Designing a nanobody against a Pseudidiomarina DUF3718 protein

The site on the DUF3718 domain-containing protein from Pseudidiomarina posed a problem of mixed chemistry. Its helices and loops placed aliphatic side chains among many acidic and polar groups, so a binder had to cover greasy surface without stranding charges away from water.

Target sequence: MLLLAAIGTLLPITPVSAQALSGTDELALVFCTYVRDNDSNRLRSKLRAERLRMRDIYSSVRCNDSSLIQFALRHKSYDIGRYIASSVEPEDIQASGDYEWARQHQLLDNPIGQVLRARLTQ

Starting nanobody: QVQLVESGGGLVQPGGSLRLSCAASGFTLSKYLMGWFRQDPGKEREFVAALFKKGGAAAYADSVKGRFTISRDNAKNTLYLQMNNPKPEDTAVYYCARMNSWLAYNILRGVSYWGQGTQVTVSS

Predicted complex (target, then binder):
Amino acid sequence: MLLLAAIGTLLPITPVSAQALSGTDELALVFCTYVRDNDSNRLRSKLRAERLRMRDIYSSVRCNDSSLIQFALRHKSYDIGRYIASSVEPEDIQASGDYEWARQHQLLDNPIGQVLRARLTQ
Amino acid sequence: QVQLVESGGGLVQPGGSLRLSCAASGFTLSKYLMGWFRQDPGKEREFVAALFKKGGAAAYADSVKGRFTISRDNAKNTLYLQMNNPKPEDTAVYYCARMNSWLAYNILRGVSYWGQGTQVTVSS
């Protein structure tokens, strides 16, 4: 009530801005948002609409300096994290350091960690 | 030494087409995430398109989807931006870029090398 009344608000409400993210609706941000929200269905639909495969882009995308798998682990996004970890090449998981990062942060005891262990030990 | 040299800019009519080229030297272009960016005077550079290392996968800013196509020729170590149906709003200096990563929230920080830029002017 008051806050809104105070000013006007909208702009001010500035939070954010994550900078309006540079004024673009960047695809990486959309992917990171879906990972944060554990929305595997929207991620899959967005990949299909953009004609992208997770395996082709995984090594290039970062969410706050984390890989998509690391970002999923931080947010406990186990459905989408399992999907991503099963969809990308083990070489790319290894190059991103995802297993070791998860081990150091004690984040292997979960469904994503189970997939990481299976993909890298076999 | 890494070097990116853009060419192909110029004046184009709305609805026409123009192809920008970026000759890369000092590295193998296909091993890196590559992008095109553009800049109006007084503004930050803005993302236009990226070509991923694998699969020919590409991503585009919403403002250019369906009109611009990024591609590369590995034999010539050259990146391209095909600009179809340009609009006056596409007038800008266009820059080729080699990127370390596609950083959500701040794509410019993911760029490691810039070209010198080539001017594209879409007549009104």

Structures and binding effects alike came from a structure prediction model and its assessment of the interface, not from measurement. Numbering is sequential along each chain, rather than by an antibody scheme. Each design made substitutions in the current lead, the best nanobody so far, and was compared with it.

1. Y to F at position 105 left predicted affinity about the same. This CDR3 tyrosine had rested against target L29 and N64, whereas phenylalanine kept only L29. The hydroxyl and the N64 contact apparently added little, and the starting design remained the lead.

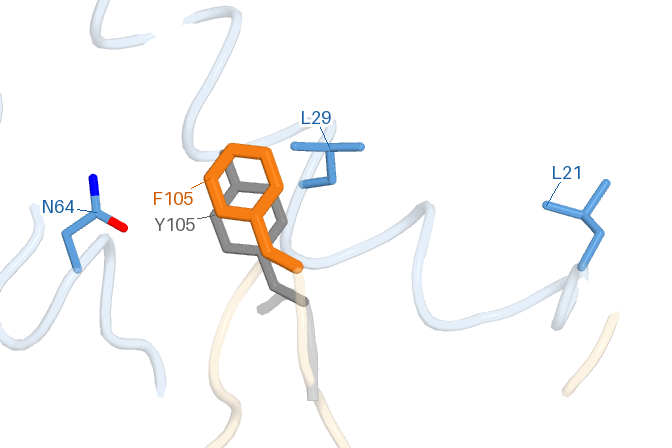
Y to F at position 105, with the old side chain gray, the new one orange, and target L21, L29 and N64 blue. Dashes in these pictures mark polar contacts in a single prediction; the text follows the consensus of the predictions, so the two can differ.

2. F to H at position 52, with W to M at position 102, was strongly disfavored by the calculation. Binder F52 in CDR2 had lain against target I57 and S60, while W102 in CDR3 had covered target L27 and A28. The variant could not be placed reliably, and this design alone could not separate the substitutions.

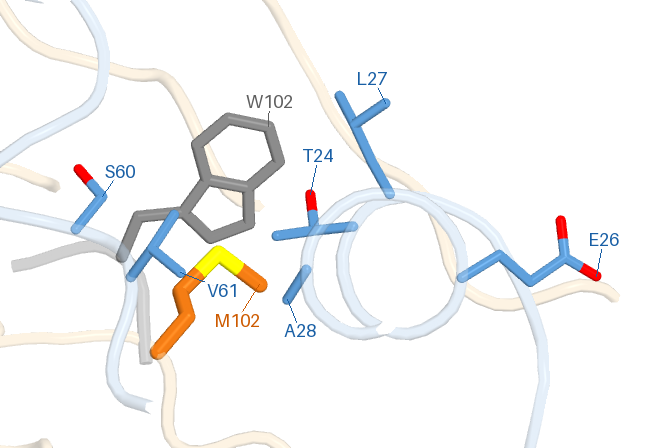
W to M at position 102, near target T24, L27, A28 and V61.

3. L to R at position 33, with Y to F at position 105, came out far behind in the prediction. No dependable binding geometry emerged. Since F105 alone had been neutral, suspicion fell on the arginine: binder L33 in CDR1 had only grazed target S60, and a long, charged replacement may have fitted poorly there.

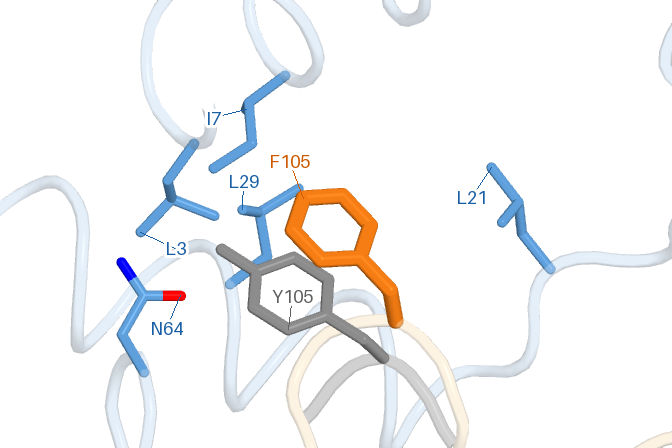
Y to F at position 105, shown with target L21, L29 and N64.

4. G to S at position 55 was favored by the calculation and gave a new lead. The CDR2 glycine had scarcely reached target D56, but serine hydrogen-bonded to it, plausibly a good match of hydroxyl and carboxylate. Binder F52 also gained contact with target L52, while binder K54 and Y105 lost their packing against target D56 and N64, respectively.

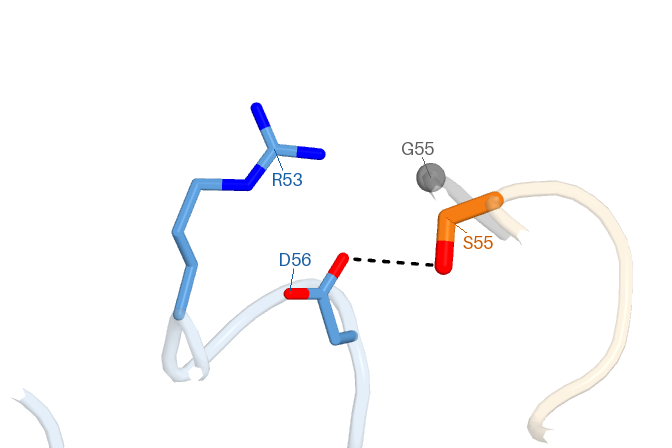
G to S at position 55, beside target R53 and D56.

5. With F to R at position 52, predicted affinity was much lower. The phenyl ring had sat against target L52, D56, I57 and S60, and the arginine variant had no trustworthy placement. Despite the nearby aspartate, this partly aliphatic patch seemed a poor home for a charge.

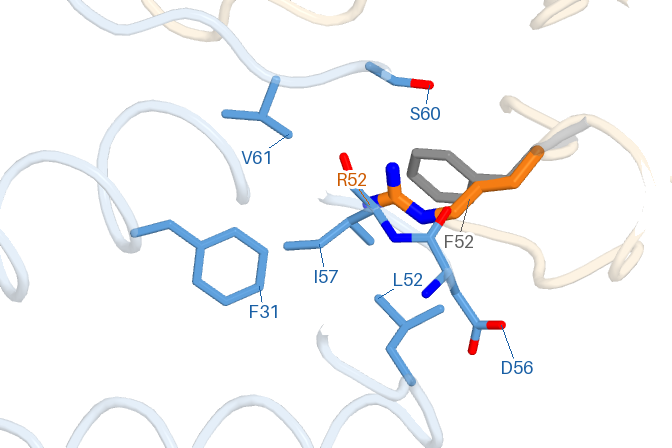
F to R at position 52, overlaid on the earlier design's pose, with target L52, D56, I57 and S60.

6. F to L at position 52, with I to Y at position 107, was expected to hurt binding greatly. The pair removed the ring from the same patch and enlarged a CDR3 residue that had no consistent target partner. The modelled complex was too uncertain to show which mattered.

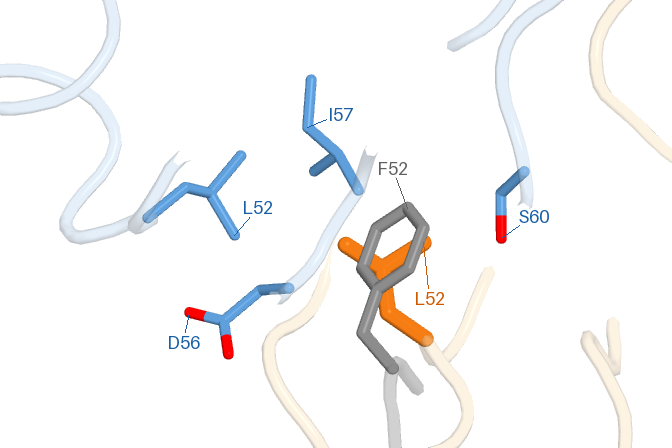
F to L at position 52, among target L52, D56, I57 and S60.

7. F to L at position 52, on its own, fell far behind in the prediction. Leucine still touched target D56 and I57 but lost L52 and S60, and a restored contact between binder Y105 and target N64 did not compensate. Hydrophobicity without the broad ring appeared insufficient, which could also account for design 6.

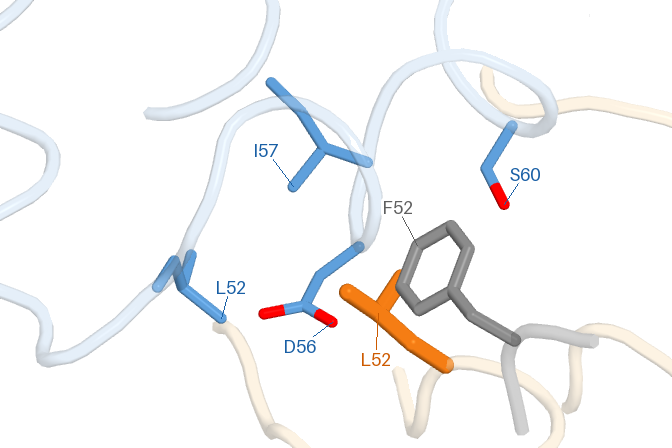
F to L at position 52, with target L52, D56, I57 and S60.

8. A to S at position 104, with Y to D at position 105, came out ahead in the prediction, and both were carried forward. Serine preserved alanine's packing against target A28 and C32 and its main-chain bond to R62, while adding hydrogen bonds to the target backbone at R62 and N64. Aspartate gave up tyrosine's contact with target L29 and found no lasting partner. The new bonds offered a plausible explanation, but neither substitution was tested alone.

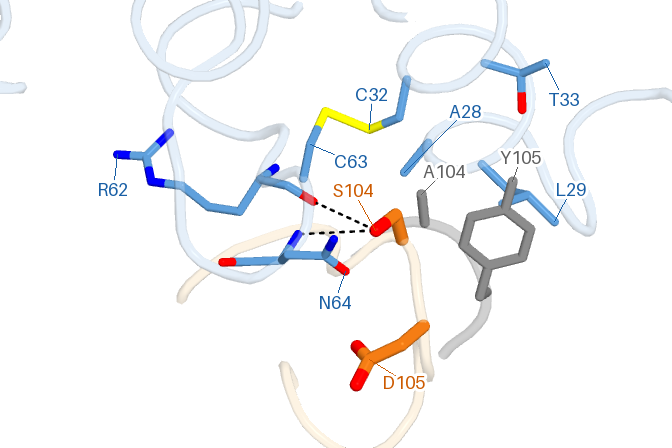
A to S at position 104 and Y to D at position 105, with target A28, L29, C32, R62 and N64.

9. S to K at position 104 sharply lowered predicted affinity. Lysine packed against target L29 and C32 and hydrogen-bonded to N64, but lost A28 and serine's added bonds to the target backbone. It was probably too long to sit where serine had.

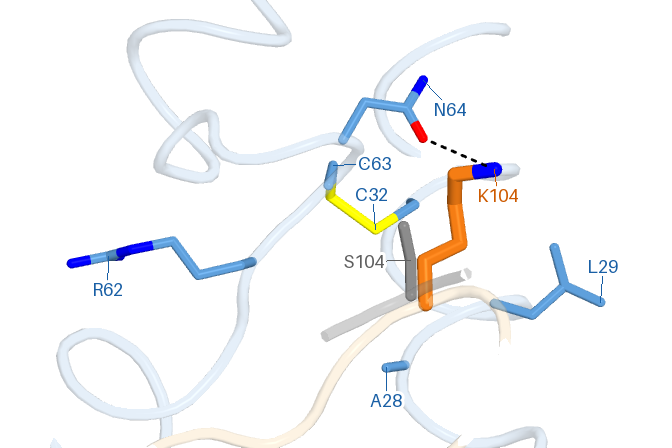
S to K at position 104, near target A28, L29, C32, R62 and N64.

10. S to R at position 104 was heavily disfavored by the calculation. Arginine made the same side-chain contacts as lysine and also lost the main-chain pairing with target R62. A backbone hydrogen bond between binder Y60 and target T24 disappeared too. This again suggested limited room at position 104.

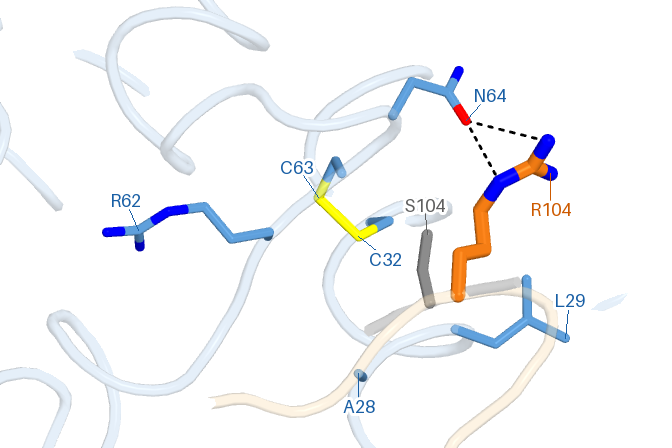
S to R at position 104, near target A28, L29, C32, R62 and N64.

11. K to P at position 53 was expected to help binding, and this design became the current lead. Lysine had brushed target S59, and proline only brushed S59 and S60, so the contacts did not explain the gain. Proline may have steadied CDR2 next to binder F52.

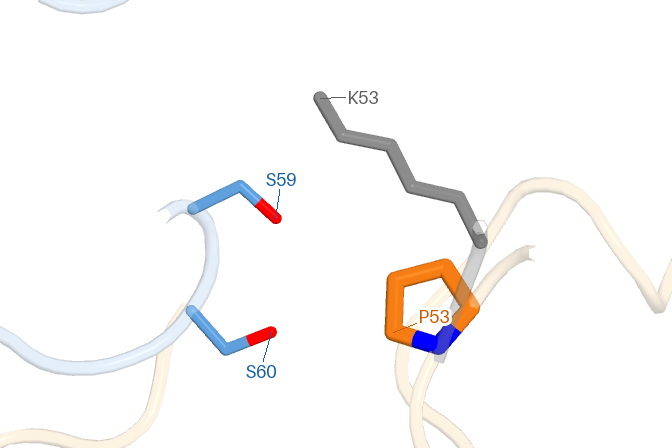
K to P at position 53, beside target S59 and S60.

12. For F to W at position 52, predicted affinity was far lower. Tryptophan kept target I57 and hydrogen-bonded to S60, but no longer covered L52 or D56. The nanobody shifted, bringing its D62 near the like-charged target E50. The larger ring seemed to exceed what this patch could accommodate.

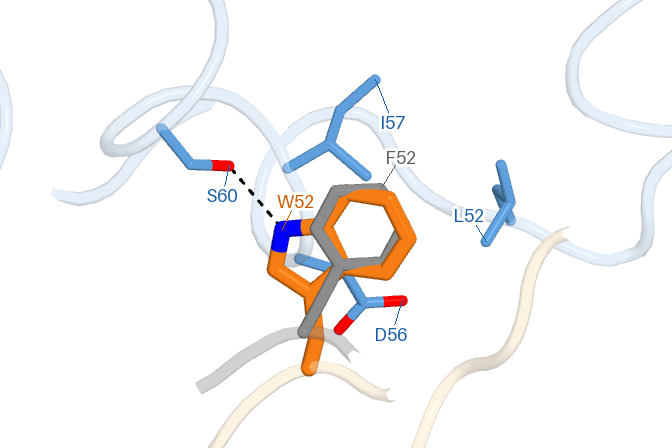
F to W at position 52, among target L52, D56, I57 and S60.

13. N to S at position 100, with W to M at position 102, came out about level in the prediction and was not retained. Neither residue at binder position 100 engaged the target consistently. Tryptophan had spanned target T24, L27, A28 and V61; methionine reached only A28, but the main-chain bonds to target S60 and R62 survived.

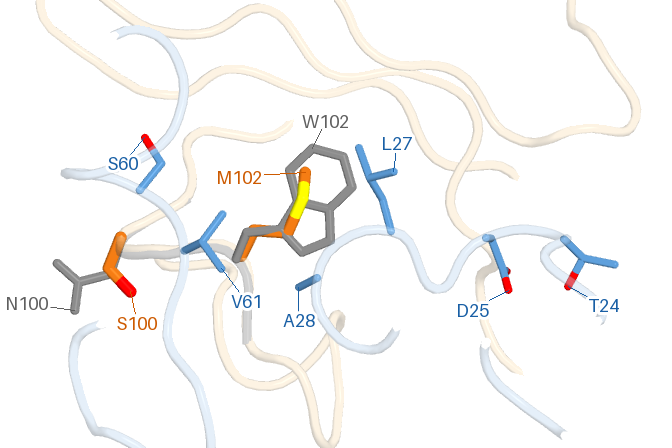
N to S at position 100 and W to M at position 102, with target T24, L27, A28 and V61.

14. W to M at position 102 alone made little difference to predicted affinity, leaving the lead unchanged. The side-chain packing vanished, and binder K65 approached target K46, as in design 13, yet the backbone pairing held. That pairing probably mattered more than the indole. In hindsight, histidine at binder position 52 was the likelier problem in design 2, although the lead had since changed.

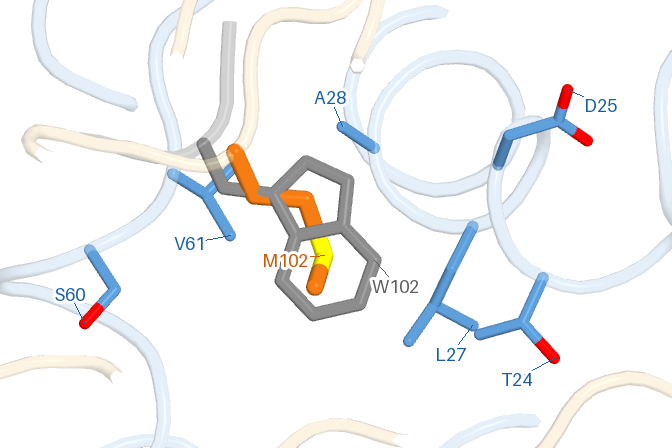
W to M at position 102, with target T24, L27, A28, S60 and V61.

15. S to G at position 104, with I to M at position 107, finished far behind in the prediction. Glycine retained only the main-chain bond to target R62, and methionine lost isoleucine's faint contact with target T24 and D25. The binder moved, and its F52 parted from target D56. Losing serine's contacts was a plausible cause, though it was not isolated.

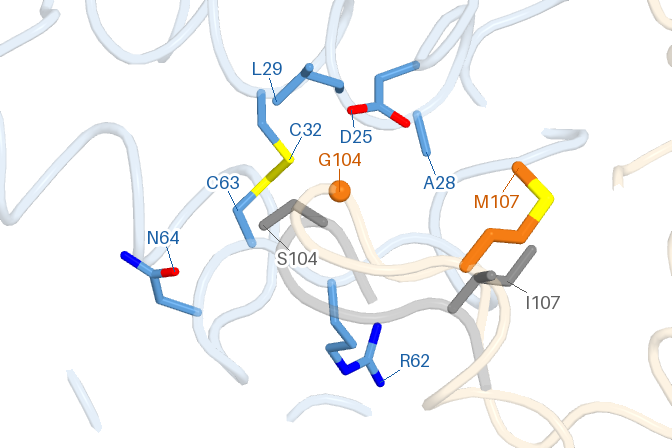
S to G at position 104 and I to M at position 107, with target D25, A28, C32, R62 and N64.

16. A to K at position 59 was strongly disfavored by the calculation. The CDR2 alanine had hardly met target L27, whereas lysine packed against it and formed a salt bridge with target E50. However, the nanobody changed position, its K65 lost the existing bridge to E50, and its S104 lost both packing against target C32 and the added bond to the R62 backbone. The new ion pair apparently displaced more than it supplied.

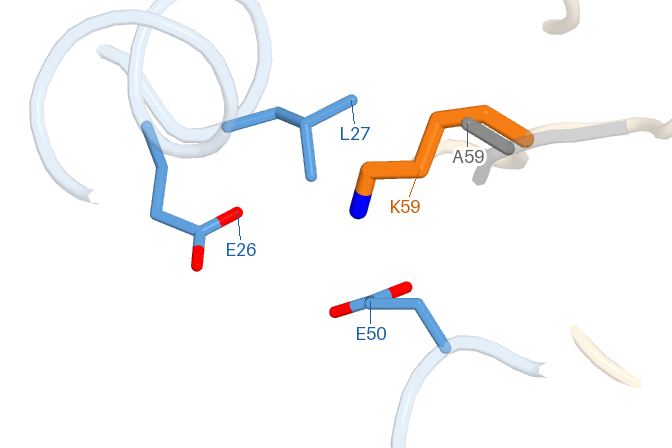
A to K at position 59, near target E26, L27 and E50.

The best overall was design 11, which came out far ahead of the start, with a confidently predicted interface. It carried K to P at position 53, G to S at position 55, A to S at position 104 and Y to D at position 105.

Final nanobody: QVQLVESGGGLVQPGGSLRLSCAASGFTLSKYLMGWFRQDPGKEREFVAALFPKSGAAAYADSVKGRFTISRDNAKNTLYLQMNNPKPEDTAVYYCARMNSWLSDNILRGVSYWGQGTQVTVSS

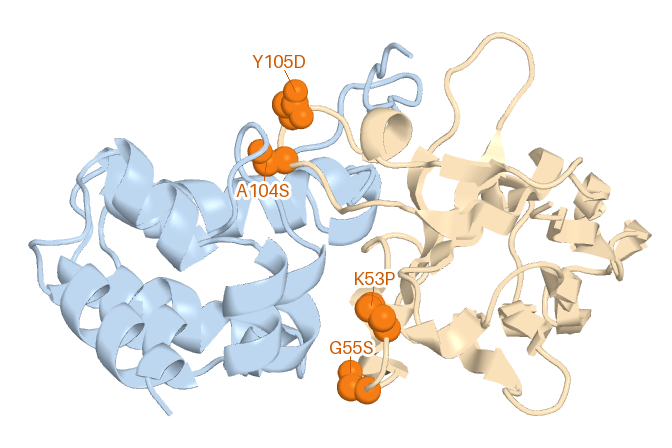
The whole final complex, with the target pale blue, the binder pale orange and side chains that differ from the start as orange spheres.

The predictions favored a binder anchored through both CDR2 and CDR3. In CDR2, they favored phenylalanine at position 52 over target L52, D56, I57 and S60, proline at 53, and a small hydrogen-bond donor, serine, at 55 facing target D56. In CDR3, they favored a backbone that paired with target S60 and R62 through binder positions 102 and 104. Position 102 accepted tryptophan or methionine, while 104 suited a small side chain, best as serine accompanied by aspartate at 105. Around these anchors, binder K54, K65 and R109 formed modelled salt bridges with target D92, E50 and D65, respectively, although none was tested by direct substitution.

The calculation disfavored every tested replacement of binder F52, long basic residues at 104 and lysine at 59. Arginine at 33 and glycine at 104 were probably also best avoided, though each appeared only in a pair. Acidic as the site was, every design that introduced a lysine or arginine was predicted to bind much more weakly.